# Mutating a nanobody against a RimI-like acetylase

The target was a ribosomal protein S18 acetylase RimI-like enzyme from Alphaproteobacteria, possibly a single domain of it. The binding site spanned a helix, neighbouring loops and nearby strands.

Target sequence: MLRRAIIADIPRLKIIRSSVVENVLGDASRVLDAHYEWFVVNPGIFLWKEQSEIVAFSAADPRDGSIWALFVLPEFESRGIGSALLEASCNVLKAAGLSRAWLTTDPGTRAERFYRNAGWEVVGTKNDELLLERIF

Starting nanobody: QVQLQESGGGLVQAGGSLRLSCAASAANFDSLVLGWYRQAPGKERAAAAAAFPGGFTFAADSVKGRFTISRDNAKNTVYLQMNSLKPEDTAVYYCAAVDLDNGGLLYWGQGTQVTVSS

In silico complex, binder last:
Amino acid sequence: MLRRAIIADIPRLKIIRSSVVENVLGDASRVLDAHYEWFVVNPGIFLWKEQSEIVAFSAADPRDGSIWALFVLPEFESRGIGSALLEASCNVLKAAGLSRAWLTTDPGTRAERFYRNAGWEVVGTKNDELLLERIF
Amino acid sequence: QVQLQESGGGLVQAGGSLRLSCAASAANFDSLVLGWYRQAPGKERAAAAAAFPGGFTFAADSVKGRFTISRDNAKNTVYLQMNSLKPEDTAVYYCAAVDLDNGGLLYWGQGTQVTVSS
Repeated sequence: MLRRAIIADIPRLKIIRSSVVENVLGDASRVLDAHYEWFVVNPGIFLWKEQSEIVAFSAADPRDGSIWALFVLPEFESRGIGSALLEASCNVLKAAGLSRAWLTTDPGTRAERFYRNAGWEVVGTKNDELLLERIF
Repeated sequence: QVQLQESGGGLVQAGGSLRLSCAASAANFDSLVLGWYRQAPGKERAAAAAAFPGGFTFAADSVKGRFTISRDNAKNTVYLQMNSLKPEDTAVYYCAAVDLDNGGLLYWGQGTQVTVSS
């Protein structure tokens, strides 16, 4: 079930991000509480609940046109959850007047295949990650 | 379900001003991302400005300093104040909304014509 996050959800969102990121980079310390609060209040954070648990979330950053976050717990992948969250966040960028969205992801991963299948194109690299773009 | 109705378009001389209004039929107006788009003859629809629930606003480079978006949550209305109008501002202006509470769905109004004469 997709809904808008509230401030009280932030601790759980941090757990989800850490569960996914620590297996790759362990960079959870770079995402501050103030960042989550701004996203809850302004563009919104979309979250997905399964059986009363939050298992995924996404957010767009209308200030630069990026997808700031898209995380799905591994056991909930391949259920259309990521696609629904990504579309909701892209709609925020469209409403902000952006003609395209960008994001970065590690090369050769399930995430890269997911974005390519969702119509995103690789347009370069940034900090050793693939830079992907979706034109609206 | 969100329904949007624009008003305030019309004919104005270059250098003049207009204020567009968009009335939203939504129980959750405070949770909408609200924007103004425009489509000039022969061109694609492009954003002019957007206002977010938390107070962040955006304006396209072509209208910065001239157009100001604002929202009145008590009246369920978003405004676009357009100053120092130029002939190239001639377009159909559309109100748009994203409903953050209901799946991030995007809604459009029917549009209002703005014509700026030289």

All structures and outcomes here were computed predictions, and none was checked by experiment. Numbering runs sequentially along each chain rather than by an antibody scheme.

In the starting model, the binder's CDR2 loop lay against target N42, P43 and P62, its CDR3 reached target R4, F46 and N91, and its framework met target K94, A95 and G97. Each round mutated the parent sequence, meaning the best design so far, and was compared with it.

## Round 1: A to M at position 50, G to H at position 104

This pair ranked about level with the parent sequence and was not kept. Binder M50 touched target A96, as alanine had. Binder H104 rested against target N91, replacing glycine's backbone hydrogen bond, while binder S31 lost its hydrogen bond to target R4.

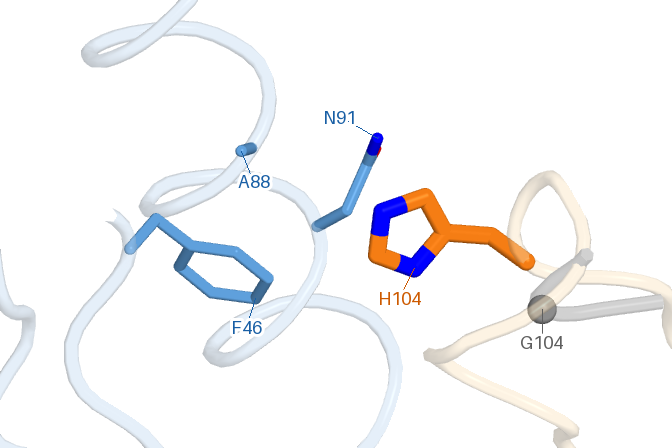
G to H at position 104 near target F46, A88 and N91, with the old binder laid onto the new pose (old side chain gray, new orange, target residues blue). Here and below, any dashes link polar atoms that lie close in one sampled model; only those that persist from model to model count as bonds in the text.

## Round 2: G to S at position 54, D to W at position 101

Predicted binding was far weaker, and the mutant could not be placed reliably. Binder G54 had hydrogen-bonded through its backbone to target V41 and N42, and binder D101 had formed a salt bridge with target R4. Tryptophan cannot supply that negative charge, though either mutation could have been responsible.

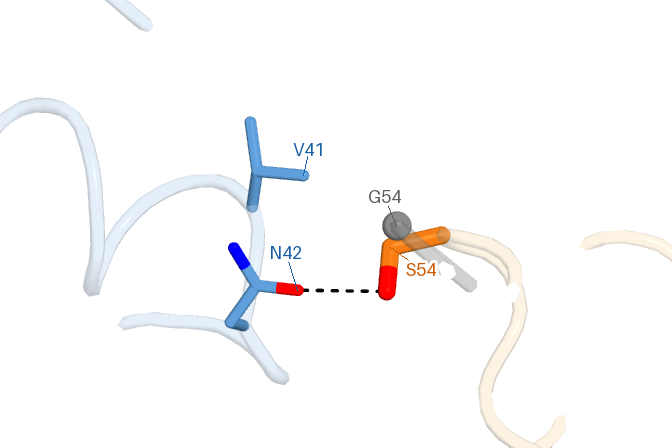
G to S at position 54, beside target V41 and N42.

## Round 3: L to W at position 100, G to F at position 103

These mutations came out far behind in the prediction, with no dependable binding geometry. Binder L100 had nestled against target R4, P43 and F46, while binder G103 grazed target L2 and A88. One or both new rings may have been too bulky.

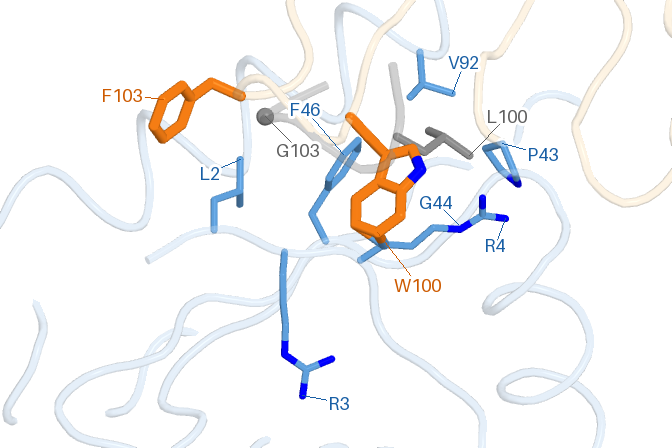
L to W at position 100 and G to F at position 103, near target L2, R4, P43 and F46.

## Round 4: F to N at position 52

Asparagine ranked lower and was dropped. Binder F52 had contacted target N42, P43, P62, V92 and A96. Its replacement hydrogen-bonded to target N42 but packed only against P43, suggesting that a polar bond did not repay the lost nonpolar surface.

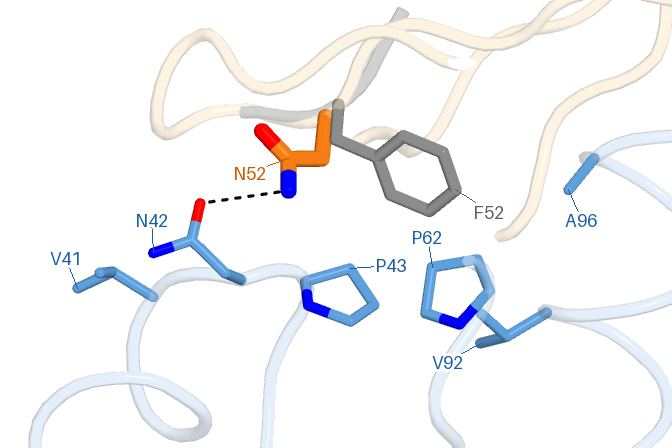
F to N at position 52, among target N42, P43, P62, V92 and A96.

## Round 5: L to N at position 105

Asparagine here ranked higher, and the mutant became the parent sequence. Both side chains only brushed target N91, so the contacts did not explain the gain.

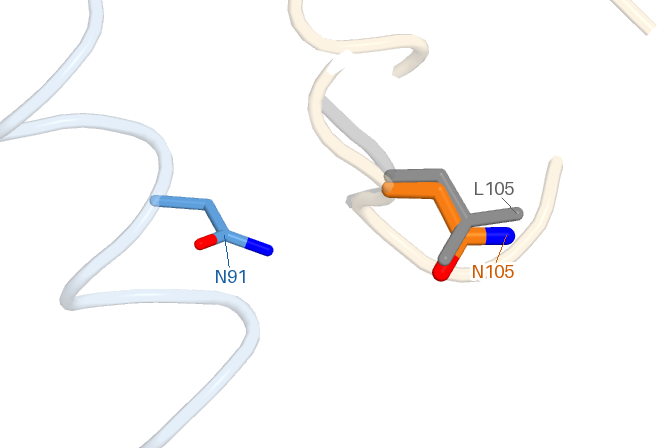
L to N at position 105, next to target N91.

## Round 6: F to G at position 56

Glycine outperformed the parent sequence in silico and was carried forward. Binder F56 had covered target W38, N42, P62 and R63, whereas glycine kept only the backbone hydrogen bond to N42. Binder F58 now reached target P62 and R63, and binder V33 met target P43. Removing one ring may have let a neighbouring ring settle in.

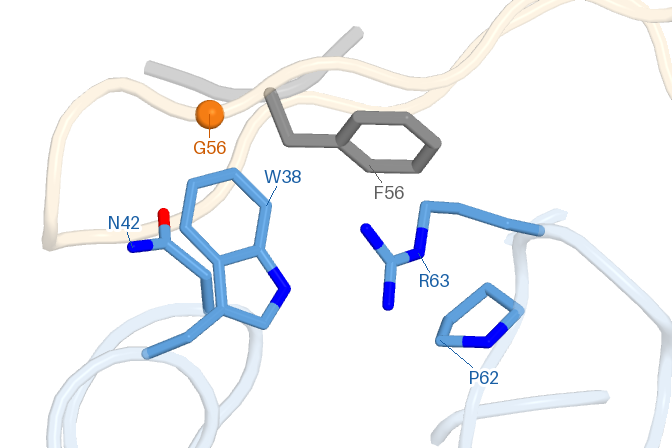
F to G at position 56, with target W38, N42, P62 and R63.

## Round 7: G to L at position 104

With leucine, predicted binding was much weaker. Binder G104 had made a backbone hydrogen bond to target N91, but the mutant had no trustworthy placement. Leucine may have disturbed the loop's shape, although size alone seemed an incomplete explanation, since histidine had been tolerated in round 1.

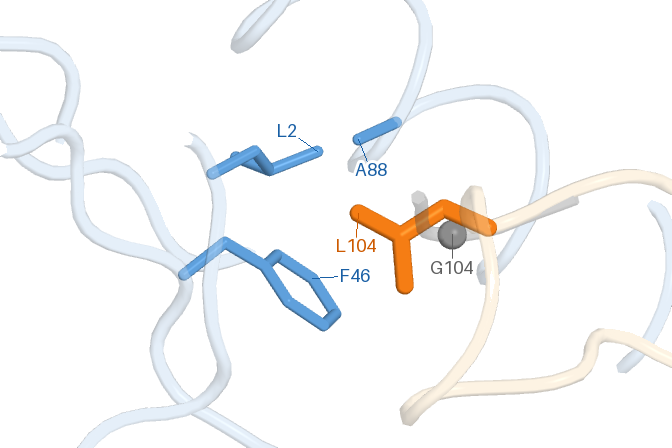
G to L at position 104, near target L2, F46 and A88.

## Round 8: G to H at position 103, L to Y at position 106

The pair underperformed badly in silico. Binder H103 leaned on target L2, which glycine had only grazed. Binder L106 had lain along target N91, K94 and A95; tyrosine gave up N91 and hydrogen-bonded to the K94 backbone. Binder F58 also lost target P62. The losses may have outweighed the gains, but neither mutation was tested alone.

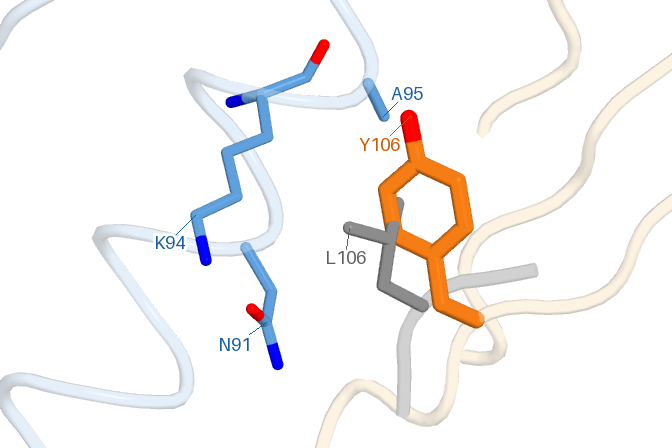
L to Y at position 106, against target N91, K94 and A95.

## Round 9: F to L at position 52, L to F at position 106

This combination ranked far lower. Binder F106 kept leucine's contacts with target N91, K94 and A95. Binder L52, however, scarcely reached target P62 and A96, where the parent's ring had covered N42, P43 and P62. Backbone hydrogen bonds from binder A47, G54 and G56 to target G97, V41 and N42, respectively, disappeared.

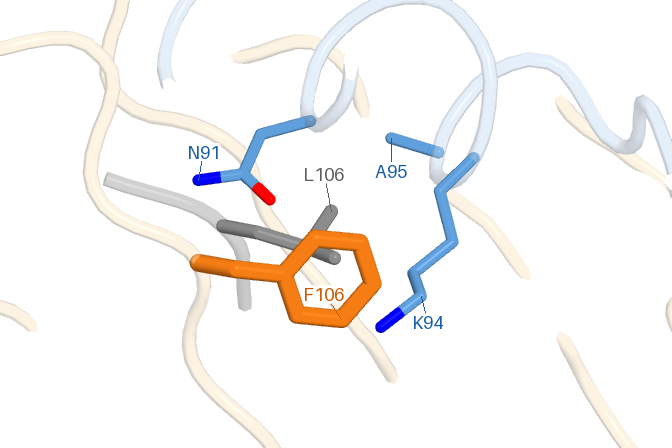
L to F at position 106, alongside target N91, K94 and A95.

## Round 10: F to L at position 52

Leucine alone also came out far behind in the prediction. It kept target P62 but lost N42 and P43, and the same backbone hydrogen bonds vanished. This mutation was therefore enough to produce a drop like that of round 9, suggesting that hydrophobicity without the ring's shape was insufficient.

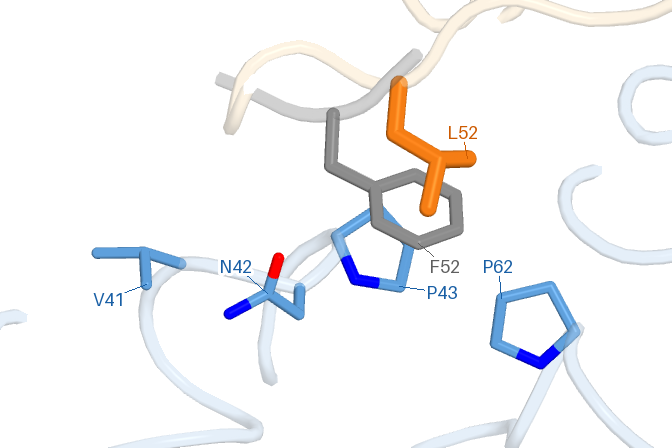
F to L at position 52, with target V41, N42, P43 and P62.

## Round 11: F to H at position 52

Histidine made predicted binding far weaker. Of phenylalanine's partners it retained only target P62, and those backbone hydrogen bonds were lost again. Its smaller, more polar ring probably covered the target's prolines less well.

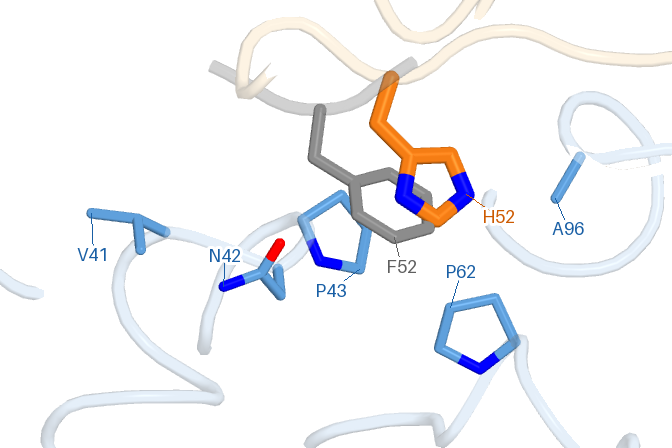
F to H at position 52, near target V41, N42, P43, P62 and A96.

## Round 12: L to M at position 100, G to N at position 103

Together these came out ahead in the prediction, and both joined the parent sequence. Binder M100 kept leucine's contacts with target R4 and F46 and added G44, perhaps because an unbranched, flexible chain fitted more closely. Binder N103, like glycine, only skimmed target L2 and A88. The gain could not be assigned to either alone.

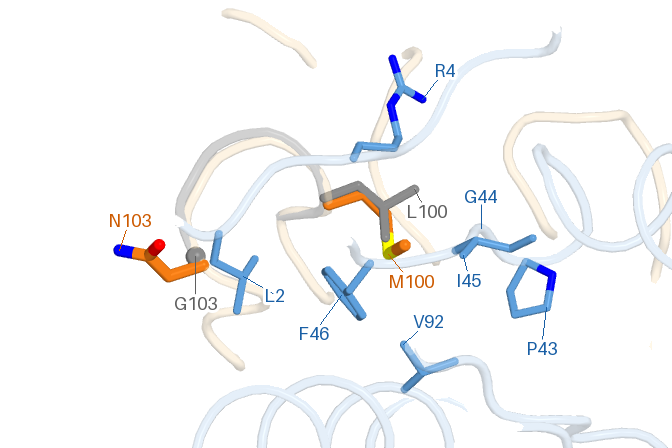
L to M at position 100 and G to N at position 103, with target L2, R4, G44 and F46.

## Round 13: P to L at position 53, A to L at position 96

The double mutant ranked lower and was set aside. Binder P53 had rested on target P43; leucine instead met target R4 and V41, making a backbone hydrogen bond to V41. Binder position 96 touched target A95 before and after. The nanobody shifted, and binder A47 lost its hydrogen bond to target G97, which may have contributed.

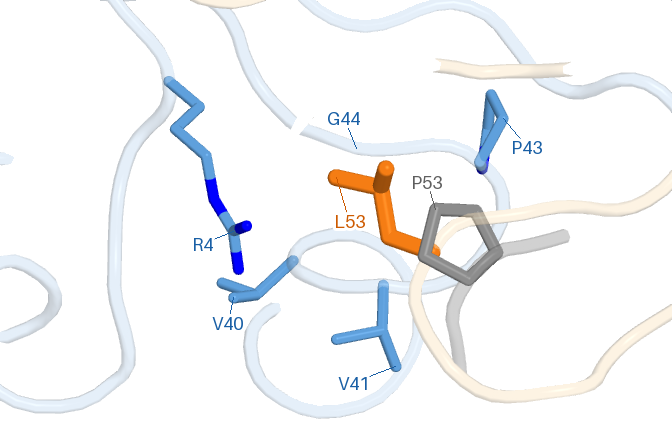
P to L at position 53, near target R4, V41 and P43.

## Round 14: A to L at position 97, G to T at position 104

These mutations underperformed by a wide margin in silico, leaving no credible arrangement of the complex. Binder A97 had hardly contacted target A95, while binder G104 had hydrogen-bonded to target N91. Round 7 made position 104 the likelier cause, without excluding position 97.

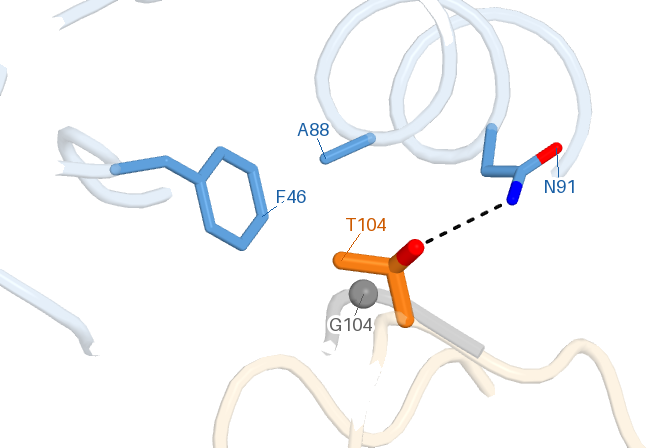
G to T at position 104, beside target F46, A88 and N91.

## Round 15: P to G at position 53

Glycine ranked far below the parent sequence. Proline's packing against target P43 gave way to a marginal contact with target V41, and binder S31 lost its hydrogen bond to target R4. Proline probably supplied both a contact surface and rigidity in CDR2.

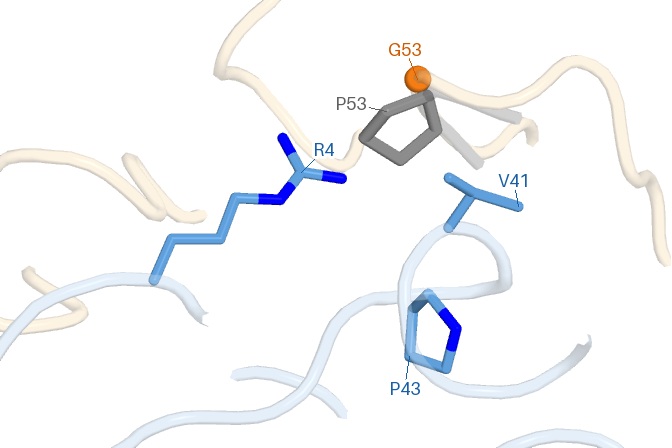
P to G at position 53, with target R4, V41 and P43.

## Round 16: G to A at position 104

Predicted binding fell sharply with alanine, so the parent sequence stood. Glycine's backbone had bonded to target N91, yet one added methyl group left the binder's placement uncertain. The loop may have relied on a conformation that glycine adopts easily, though the tolerance of histidine in round 1, in a different sequence background, remained unexplained.

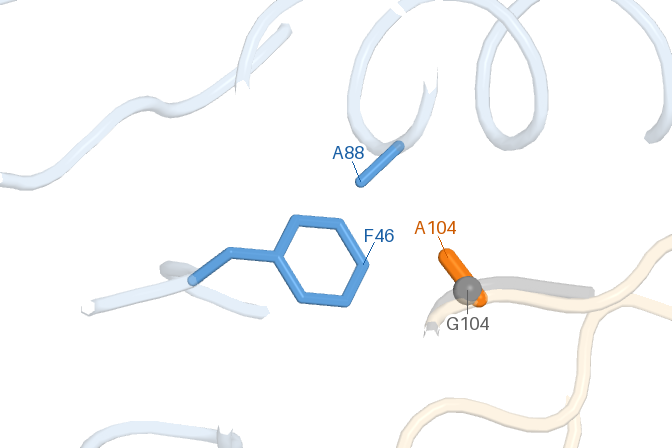
G to A at position 104, next to target F46 and A88.

## The resulting design

The best design came from round 12 and ranked far higher than the start, with a confidently predicted interface. It carried F to G at position 56, L to M at position 100, G to N at position 103 and L to N at position 105.

Final sequence: QVQLQESGGGLVQAGGSLRLSCAASAANFDSLVLGWYRQAPGKERAAAAAAFPGGGTFAADSVKGRFTISRDNAKNTVYLQMNSLKPEDTAVYYCAAVDMDNNGNLYWGQGTQVTVSS

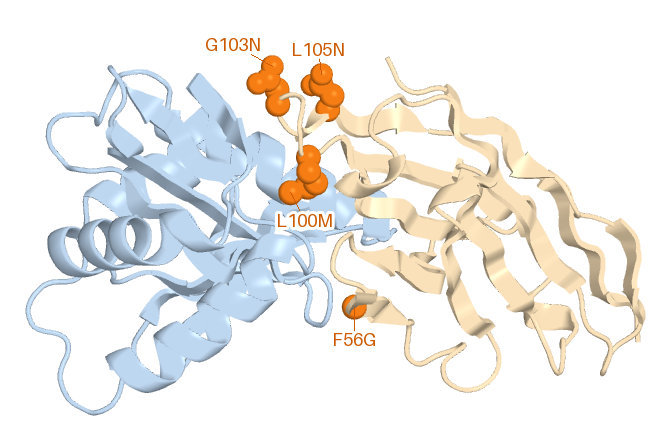
The whole final complex, with the target pale blue, the binder pale orange and side chains that differ from the start as orange spheres.

## What this target wants from a binder

In CDR2, the predictions favored phenylalanine at position 52 against target N42, P43 and P62, and proline at position 53 against target P43. Binder G54 and G56 supplied backbone hydrogen bonds, while binder F58 covered target P62, R63 and A96. The framework contributed too, with binder Y37 and A47 meeting target G97.

In CDR3, the favored design placed a flexible, nonpolar M100 against target R4, G44 and F46, and an acidic D101 against target R4. Binder G104 hydrogen-bonded to target N91, and aliphatic V98 and L106 lay along the same target helix. Asparagine was favored at binder position 105 and accepted at 103, despite little contact.

The predictions argued most clearly against replacing binder F52, P53 or G104. Aromatic residues at binder positions 100, 101, 103 and 106 also appeared in much lower-ranked designs, but always beside another mutation, so that warning was less certain.